Scientist: The target is a multi-ubiquitin domain-containing protein from Pseudomonadota, possibly just one domain of it.

Target sequence: MGDKQNGHQETYFFFVGGKKYETDQPVLTGLQIKARVADWDSSHDLVLEGRGNDPDRLIGDDERVPLDKDKGPLRFSSAPKASFG

Starting minibinder: SEEERRRELERRFKRELPRILRKFGSKFEVDAVYIGIDNNIYPIFRRADGKYVMLEIAYEDKSFDEVMREIEEKLRELQ

Folding the sequences together gives this model.
Amino acid sequence: MGDKQNGHQETYFFFVGGKKYETDQPVLTGLQIKARVADWDSSHDLVLEGRGNDPDRLIGDDERVPLDKDKGPLRFSSAPKASFG
Amino acid sequence: SEEERRRELERRFKRELPRILRKFGSKFEVDAVYIGIDNNIYPIFRRADGKYVMLEIAYEDKSFDEVMREIEEKLRELQ
């Protein structure tokens, strides 16, 4: 078994609520992030928690979210969807 | 609630970590502190080169000061 020879075999971390998750993919979509959470409530949106002075923001299912080292580990949460949105 | 307590403790670490970071000059800045349900603390630092590092430190059965000292020791290993 040979050693890995590209620079993309790294582990990336993110959090959803109080749980840490790991992936070898540097980018995940919102849907892929939701899929990692056991029993995700389909009536809830994925929220990226802001860092520093940045506001929290909603992450769409098709939105690509970079997890690479230059962004630092991110924390997400779950929020109920707007009824008329 | 347990989440509220973890968030309060995260804020305490984030507030206090800059005091020990002064020992490292401008090599590290605290960016975030997450405490998981696994009883680990994950302080996240931005390095001078703009890259991030996350530490993983067991928090259970340790004082605040003990954890602060472990963070400092880990940062010394990284600089």

Colleague: Every structure and binding outcome here is computed rather than measured.

Scientist: Is predicted binding gained or reduced with Y34I/Y42N?

Colleague: Reduced, so the starting design remains the running best. The binder's I34 touches target F15 and R75 as the tyrosine did, but N42 keeps only F15, dropping target K20. The pose shifts, and although binder Y52 gains a backbone hydrogen bond to target D70, nonpolar contacts with target G18 and P73 disappear.

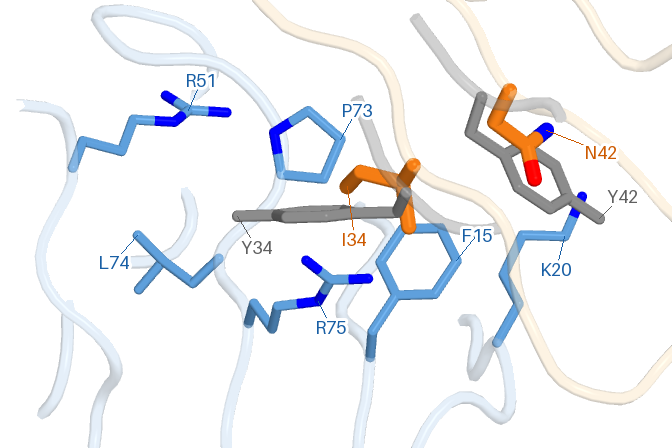
Y34I/Y42N near target F15, K20 and R75, with old side chains gray, new ones orange and target residues blue. These views use one predicted model apiece and draw its polar contacts as dashes; a bond that most other predictions lack is treated as absent in the text.

Scientist: What's R7K/E10Q/E56M likely to do to binding?

Colleague: Likely diminish it greatly. The binder's R7, E10 and E56 form salt bridges with target E49, R75 and K20, respectively. With all three replaced, no reliable complex emerges. Neutralizing the two acids plausibly hurts, but the effects can't be separated.

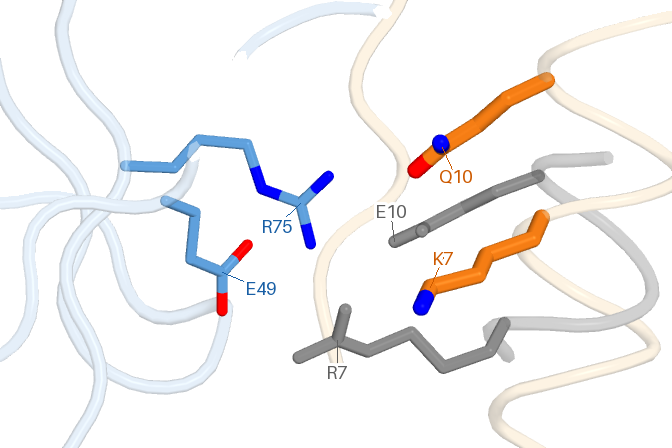
R7K/E10Q beside target E49 and R75.

Scientist: Could Y34I/I37E cost the binder some of its grip on the target?

Colleague: No, the predicted grip tightens, and this becomes the running best. I34 preserves the contacts with target F15 and R75. In the binder's loop, E37 keeps the backbone hydrogen bond to target G18 and also lies against target K19. An acid may suit that lysine's surroundings, though no salt bridge appears.

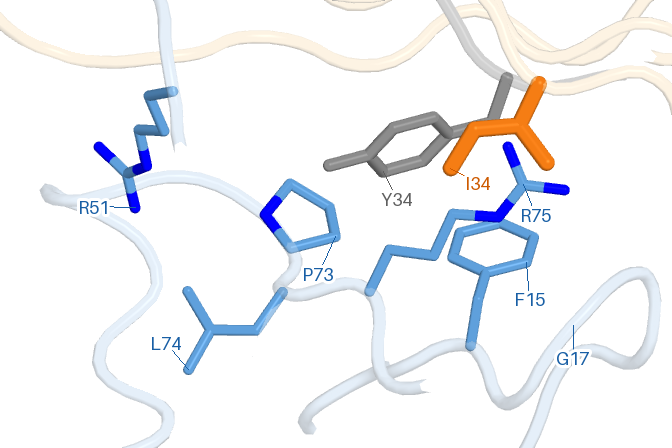
Y34I among target F15, G17, P73 and R75.

Scientist: Would the E10R/M54I variant bind the target better or worse than the running best?

Colleague: Far worse, by prediction, with no dependable pose. Binder E10 was paired with target R75, which an arginine would tend to repel. Binder M54 rested on target F13, F15 and P73, a patch that branched isoleucine may fit less readily than flexible methionine.

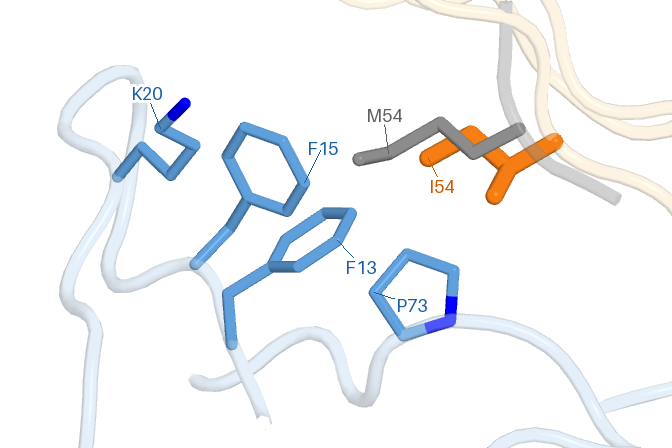
M54I with target F13, F15, K20 and P73.

Scientist: With E37P/Y52W, is modelled binding gained or reduced?

Colleague: Neither; it's about unchanged, and the running best stands. P37 loses the hydrogen bond to target G18 and the contact with K19. W52 trades target D70 and K71 for K69 and P73, hydrogen-bonding to K69's backbone. The pose shifts, and gains may offset losses.

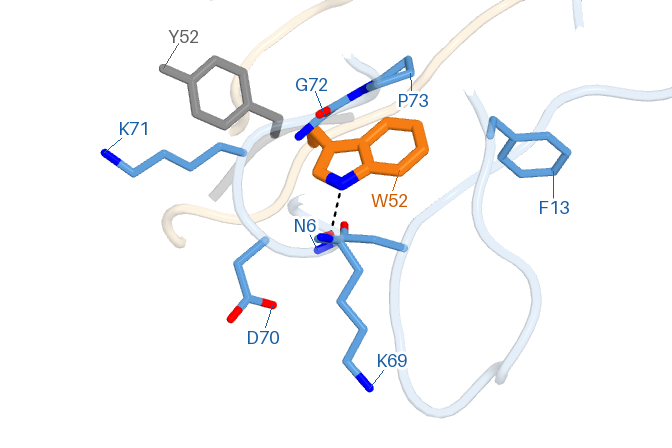
Y52W beside target residues K69 through P73.

Scientist: What's A32I/A58S likely to do to binding?

Colleague: Likely enhance it, and both changes carry forward. In the running best, A32 on the binder's first strand has no lasting target contact, whereas I32 reaches target R51. Arginine's hydrocarbon stem offers a surface for such a side chain. Binder position 58 stays off the interface, so I32 is the likelier contributor.

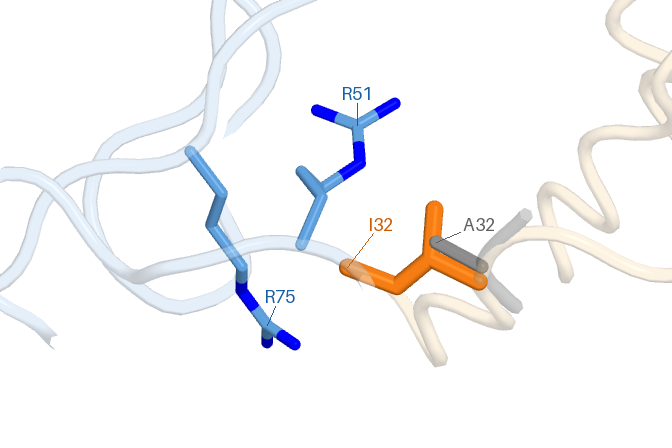
A32I near target R51 and R75.

Scientist: Could Y42N/K74R cost the binder some grip?

Colleague: Yes, the modelled grip loosens sharply. Asparagine again retains target F15 but loses K20, and binder I32 comes away from target R51. Binder position 74 makes no consistent contact either way. I infer that the tyrosine's broad ring covers this surface better than a small amide.

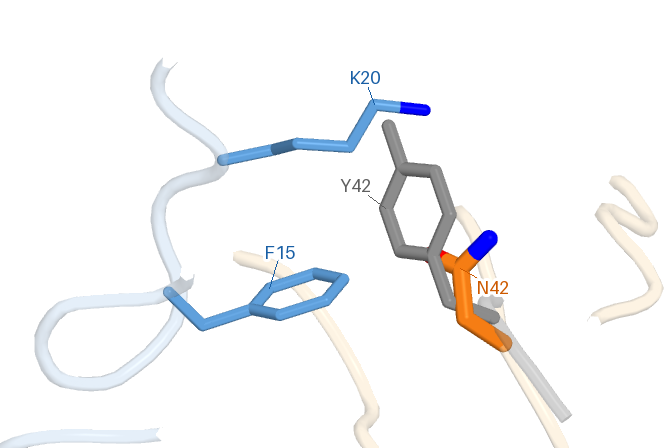
Y42N next to target F15 and K20.

Scientist: Would R7A/I35F bind better or worse than the running best?

Colleague: Much worse, in the prediction. Alanine removes the binder's salt bridge to target E49, and binder I32 loses target R51. F35 only grazes target G18, as isoleucine did. The missing bridge is a plausible cause, though the bulkier ring could also disturb the binder.

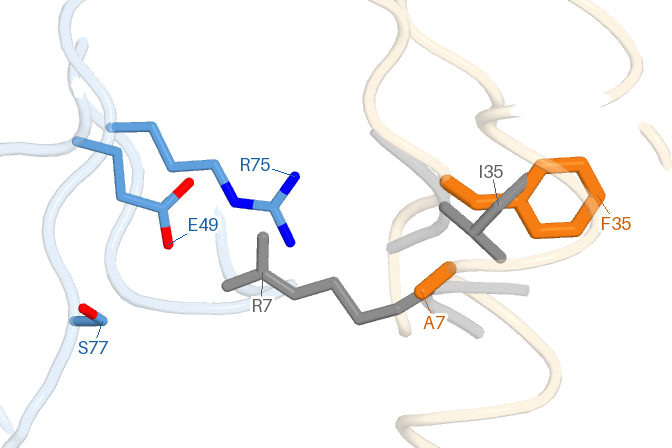
R7A/I35F with target E49, R75 and S77.

Scientist: Is predicted binding gained or reduced with I35V/Y42D?

Colleague: Reduced. V35 still just brushes target G18. D42 keeps target F15 and replaces the tyrosine's packing against target K20 with a salt bridge. That charge pair apparently doesn't make up for the ring.

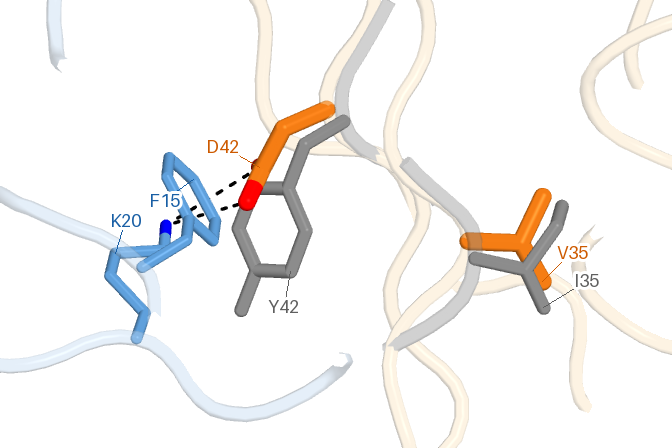
I35V/Y42D near target F15 and K20.

Scientist: What's E10N/Y52E/M54G likely to do to binding?

Colleague: Likely diminish it severely. N10 loses target R75, and G54 abandons target F13, F15 and P73. E52 leaves target G72, keeps K71 and forms a salt bridge with R51. The binder repositions and makes some new contacts, but its R7 and D31 lose their bridges to target E49 and R51.

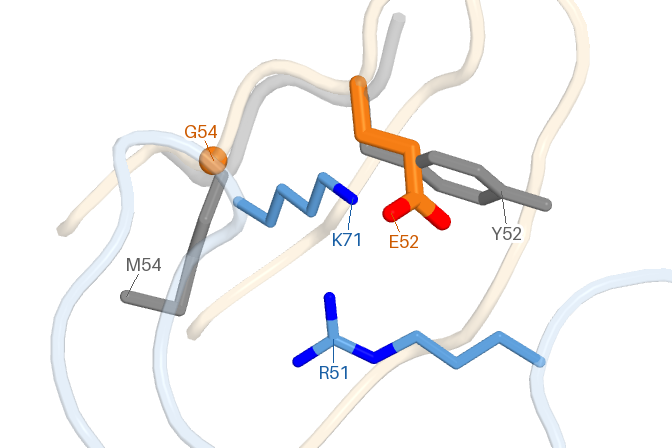
Y52E/M54G near target R51 and K71, with the old binder laid onto the new pose.

Scientist: Could E8A/I44G/R46F weaken the binder's grip?

Colleague: No, the grip is predicted to tighten, making this the running best. Binder position 8 stays clear of the target. G44 gives up isoleucine's contact with target P73, which binder Y52 now picks up, while F46 skims target K71 where arginine had no lasting contact. Perhaps the tyrosine gains room, or removing a positive charge near that lysine helps; the contacts don't settle it.

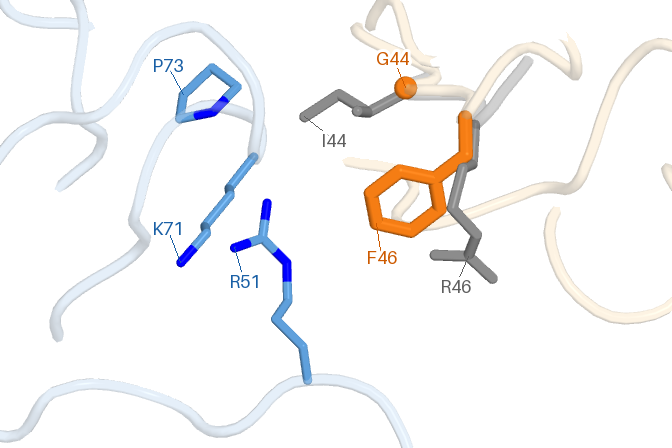
I44G/R46F with target R51, K71 and P73.

Scientist: Would D31S/I32V/E37D bind better or worse than the running best?

Colleague: Worse, according to the prediction. S31 loses the salt bridge to target R51, and V32 hardly reaches that arginine. D37 holds the backbone bond to target G18 but loses K19. Each side chain is smaller, and each gives up some contact.

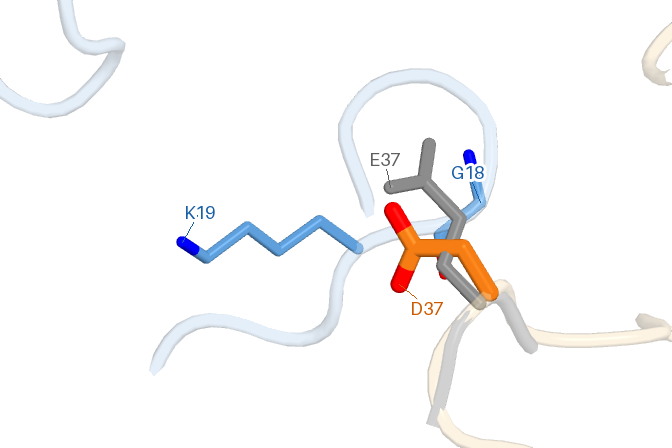
E37D beside target G18 and K19.

Scientist: Is computed binding gained or reduced with E10D/I32T?

Colleague: Greatly reduced. D10 still forms the salt bridge with target R75, while the smaller, polar T32 loses target R51. That points toward the lost packing, although the shorter acid may also contribute. Keeping the bridge is evidently not enough.

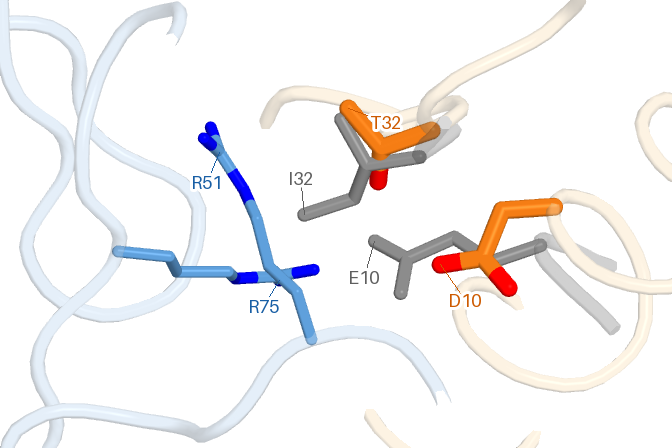
E10D/I32T near target R51 and R75.

Scientist: What's E10Y/I32V likely to do to binding?

Colleague: Likely diminish it substantially. Y10 loses the bridge to target R75, and V32 touches R75 instead of R51. Binder R7 also parts from target E49, and binder Y52 from target D70, so the disruption spreads beyond the changed positions.

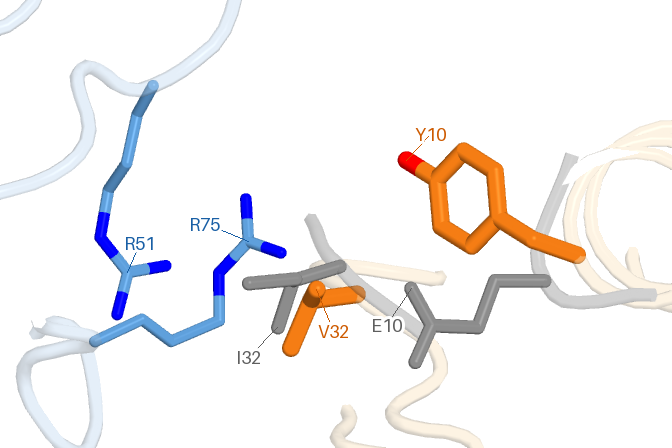
E10Y/I32V with target R51 and R75.

Scientist: Could R7N/I34V/I35Q cost the binder some of its hold?

Colleague: Yes, the predicted hold loosens. N7 no longer pairs with target E49, and binder R6 now sits near the like-charged target R75. V34 retains target F15 and R75, and Q35 remains at the edge of target G18, so the altered charge pairing seems the likelier explanation.

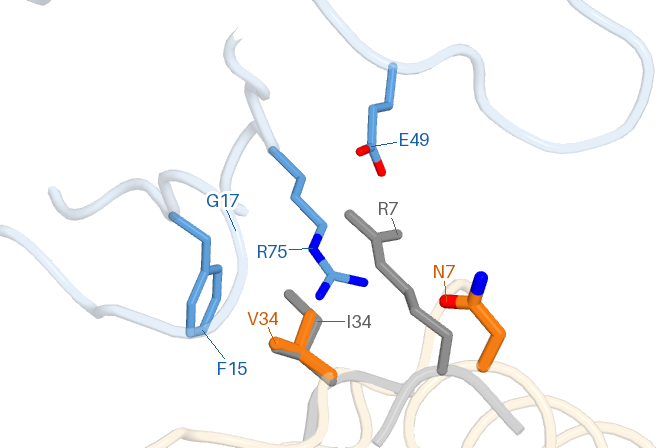
R7N/I34V among target F15, G17, E49 and R75.

Scientist: Would D31A/V33P/E37Y bind better or worse than the running best?

Colleague: It's expected to be far worse. Y37 adds contact with target G17 and another hydrogen bond to G18. However, A31 loses the bridge to target R51, and P33 loses a faint contact with target R75. Binder I32, Y52 and M54 also lose target R51, K71 and P73, respectively. Proline may distort the binder's strand.

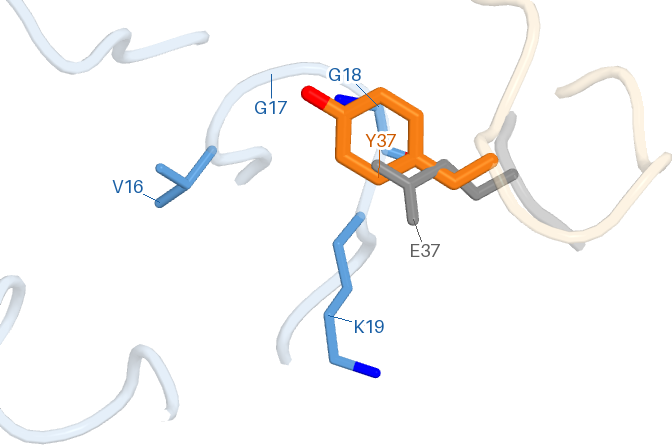
E37Y alongside target V16, G17, G18 and K19.

Scientist: Is modelled binding gained or reduced with D31Q/G36M/E37N?

Colleague: Reduced heavily, with no trustworthy pose left to inspect. Before, binder D31 paired with target R51, G36 grazed target G18, and E37 met target G18 and K19. Losing both acids could matter, as could crowding from methionine where glycine sat.

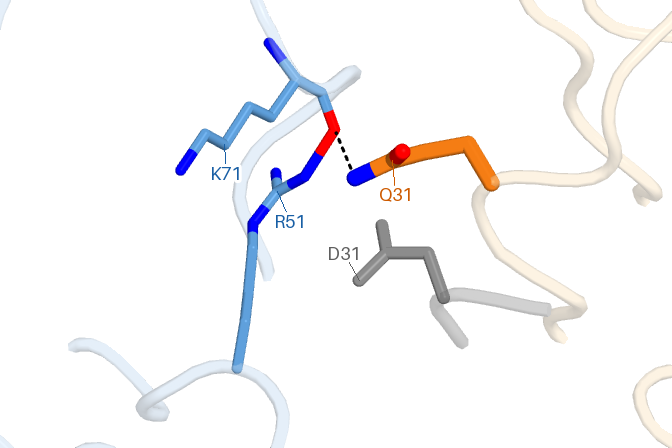
D31Q near target R51 and K71.

Scientist: What's I32L/I35V likely to do to binding?

Colleague: Likely nothing much, so the running best stays. L32 lies against target R51 as isoleucine did, and V35 still brushes target G18, though binder Y52 loses target D70. Leucine seems large enough for the job. Tolerance of V35 here also suggests that Y42D drove the earlier I35V/Y42D loss.

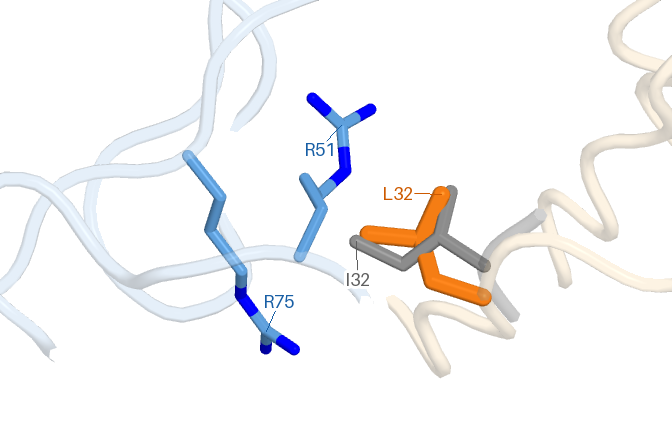
I32L beside target R51 and R75.

Scientist: Which design is best overall?

Colleague: The one carrying E8A/A32I/Y34I/I37E/I44G/R46F/A58S. It has a confidently modelled interface and is predicted to bind far better than the start.

Final sequence: SEEERRRALERRFKRELPRILRKFGSKFEVDIVIIGEDNNIYPGFFRADGKYVMLEISYEDKSFDEVMREIEEKLRELQ

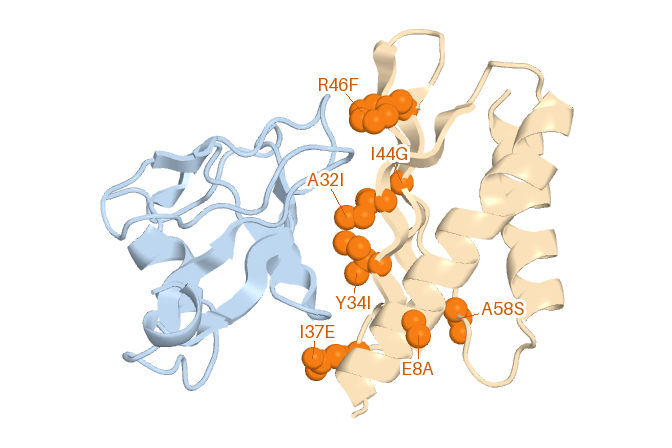
The final complex, with the target pale blue, the binder pale orange and side chains that differ from the start as orange spheres.

Scientist: What does this target want from a binder?

Colleague: The predictions favor a nonpolar center with matched charges around it. On the binder's strands, I34, Y42 and M54 cover target F15, with the tyrosine also reaching K20 and the methionine P73. Binder position 52 suits an aromatic against the target's K69–P73 loop, and position 32 suits isoleucine or leucine against target R51.

Around these, the favored designs keep binder R7 opposite target E49, and binder E10, D31 and E56 opposite target R75, R51 and K20, respectively. Binder E37 supplies a backbone hydrogen bond to target G18 and the length to reach K19.

The predictions argue against replacing those charged residues, shrinking binder position 32, putting small polar residues at 42, or substituting M54. Since the changes come in combinations, these preferences are inferences, and a new salt bridge or hydrogen bond is no guarantee of better predicted binding when other contacts are lost.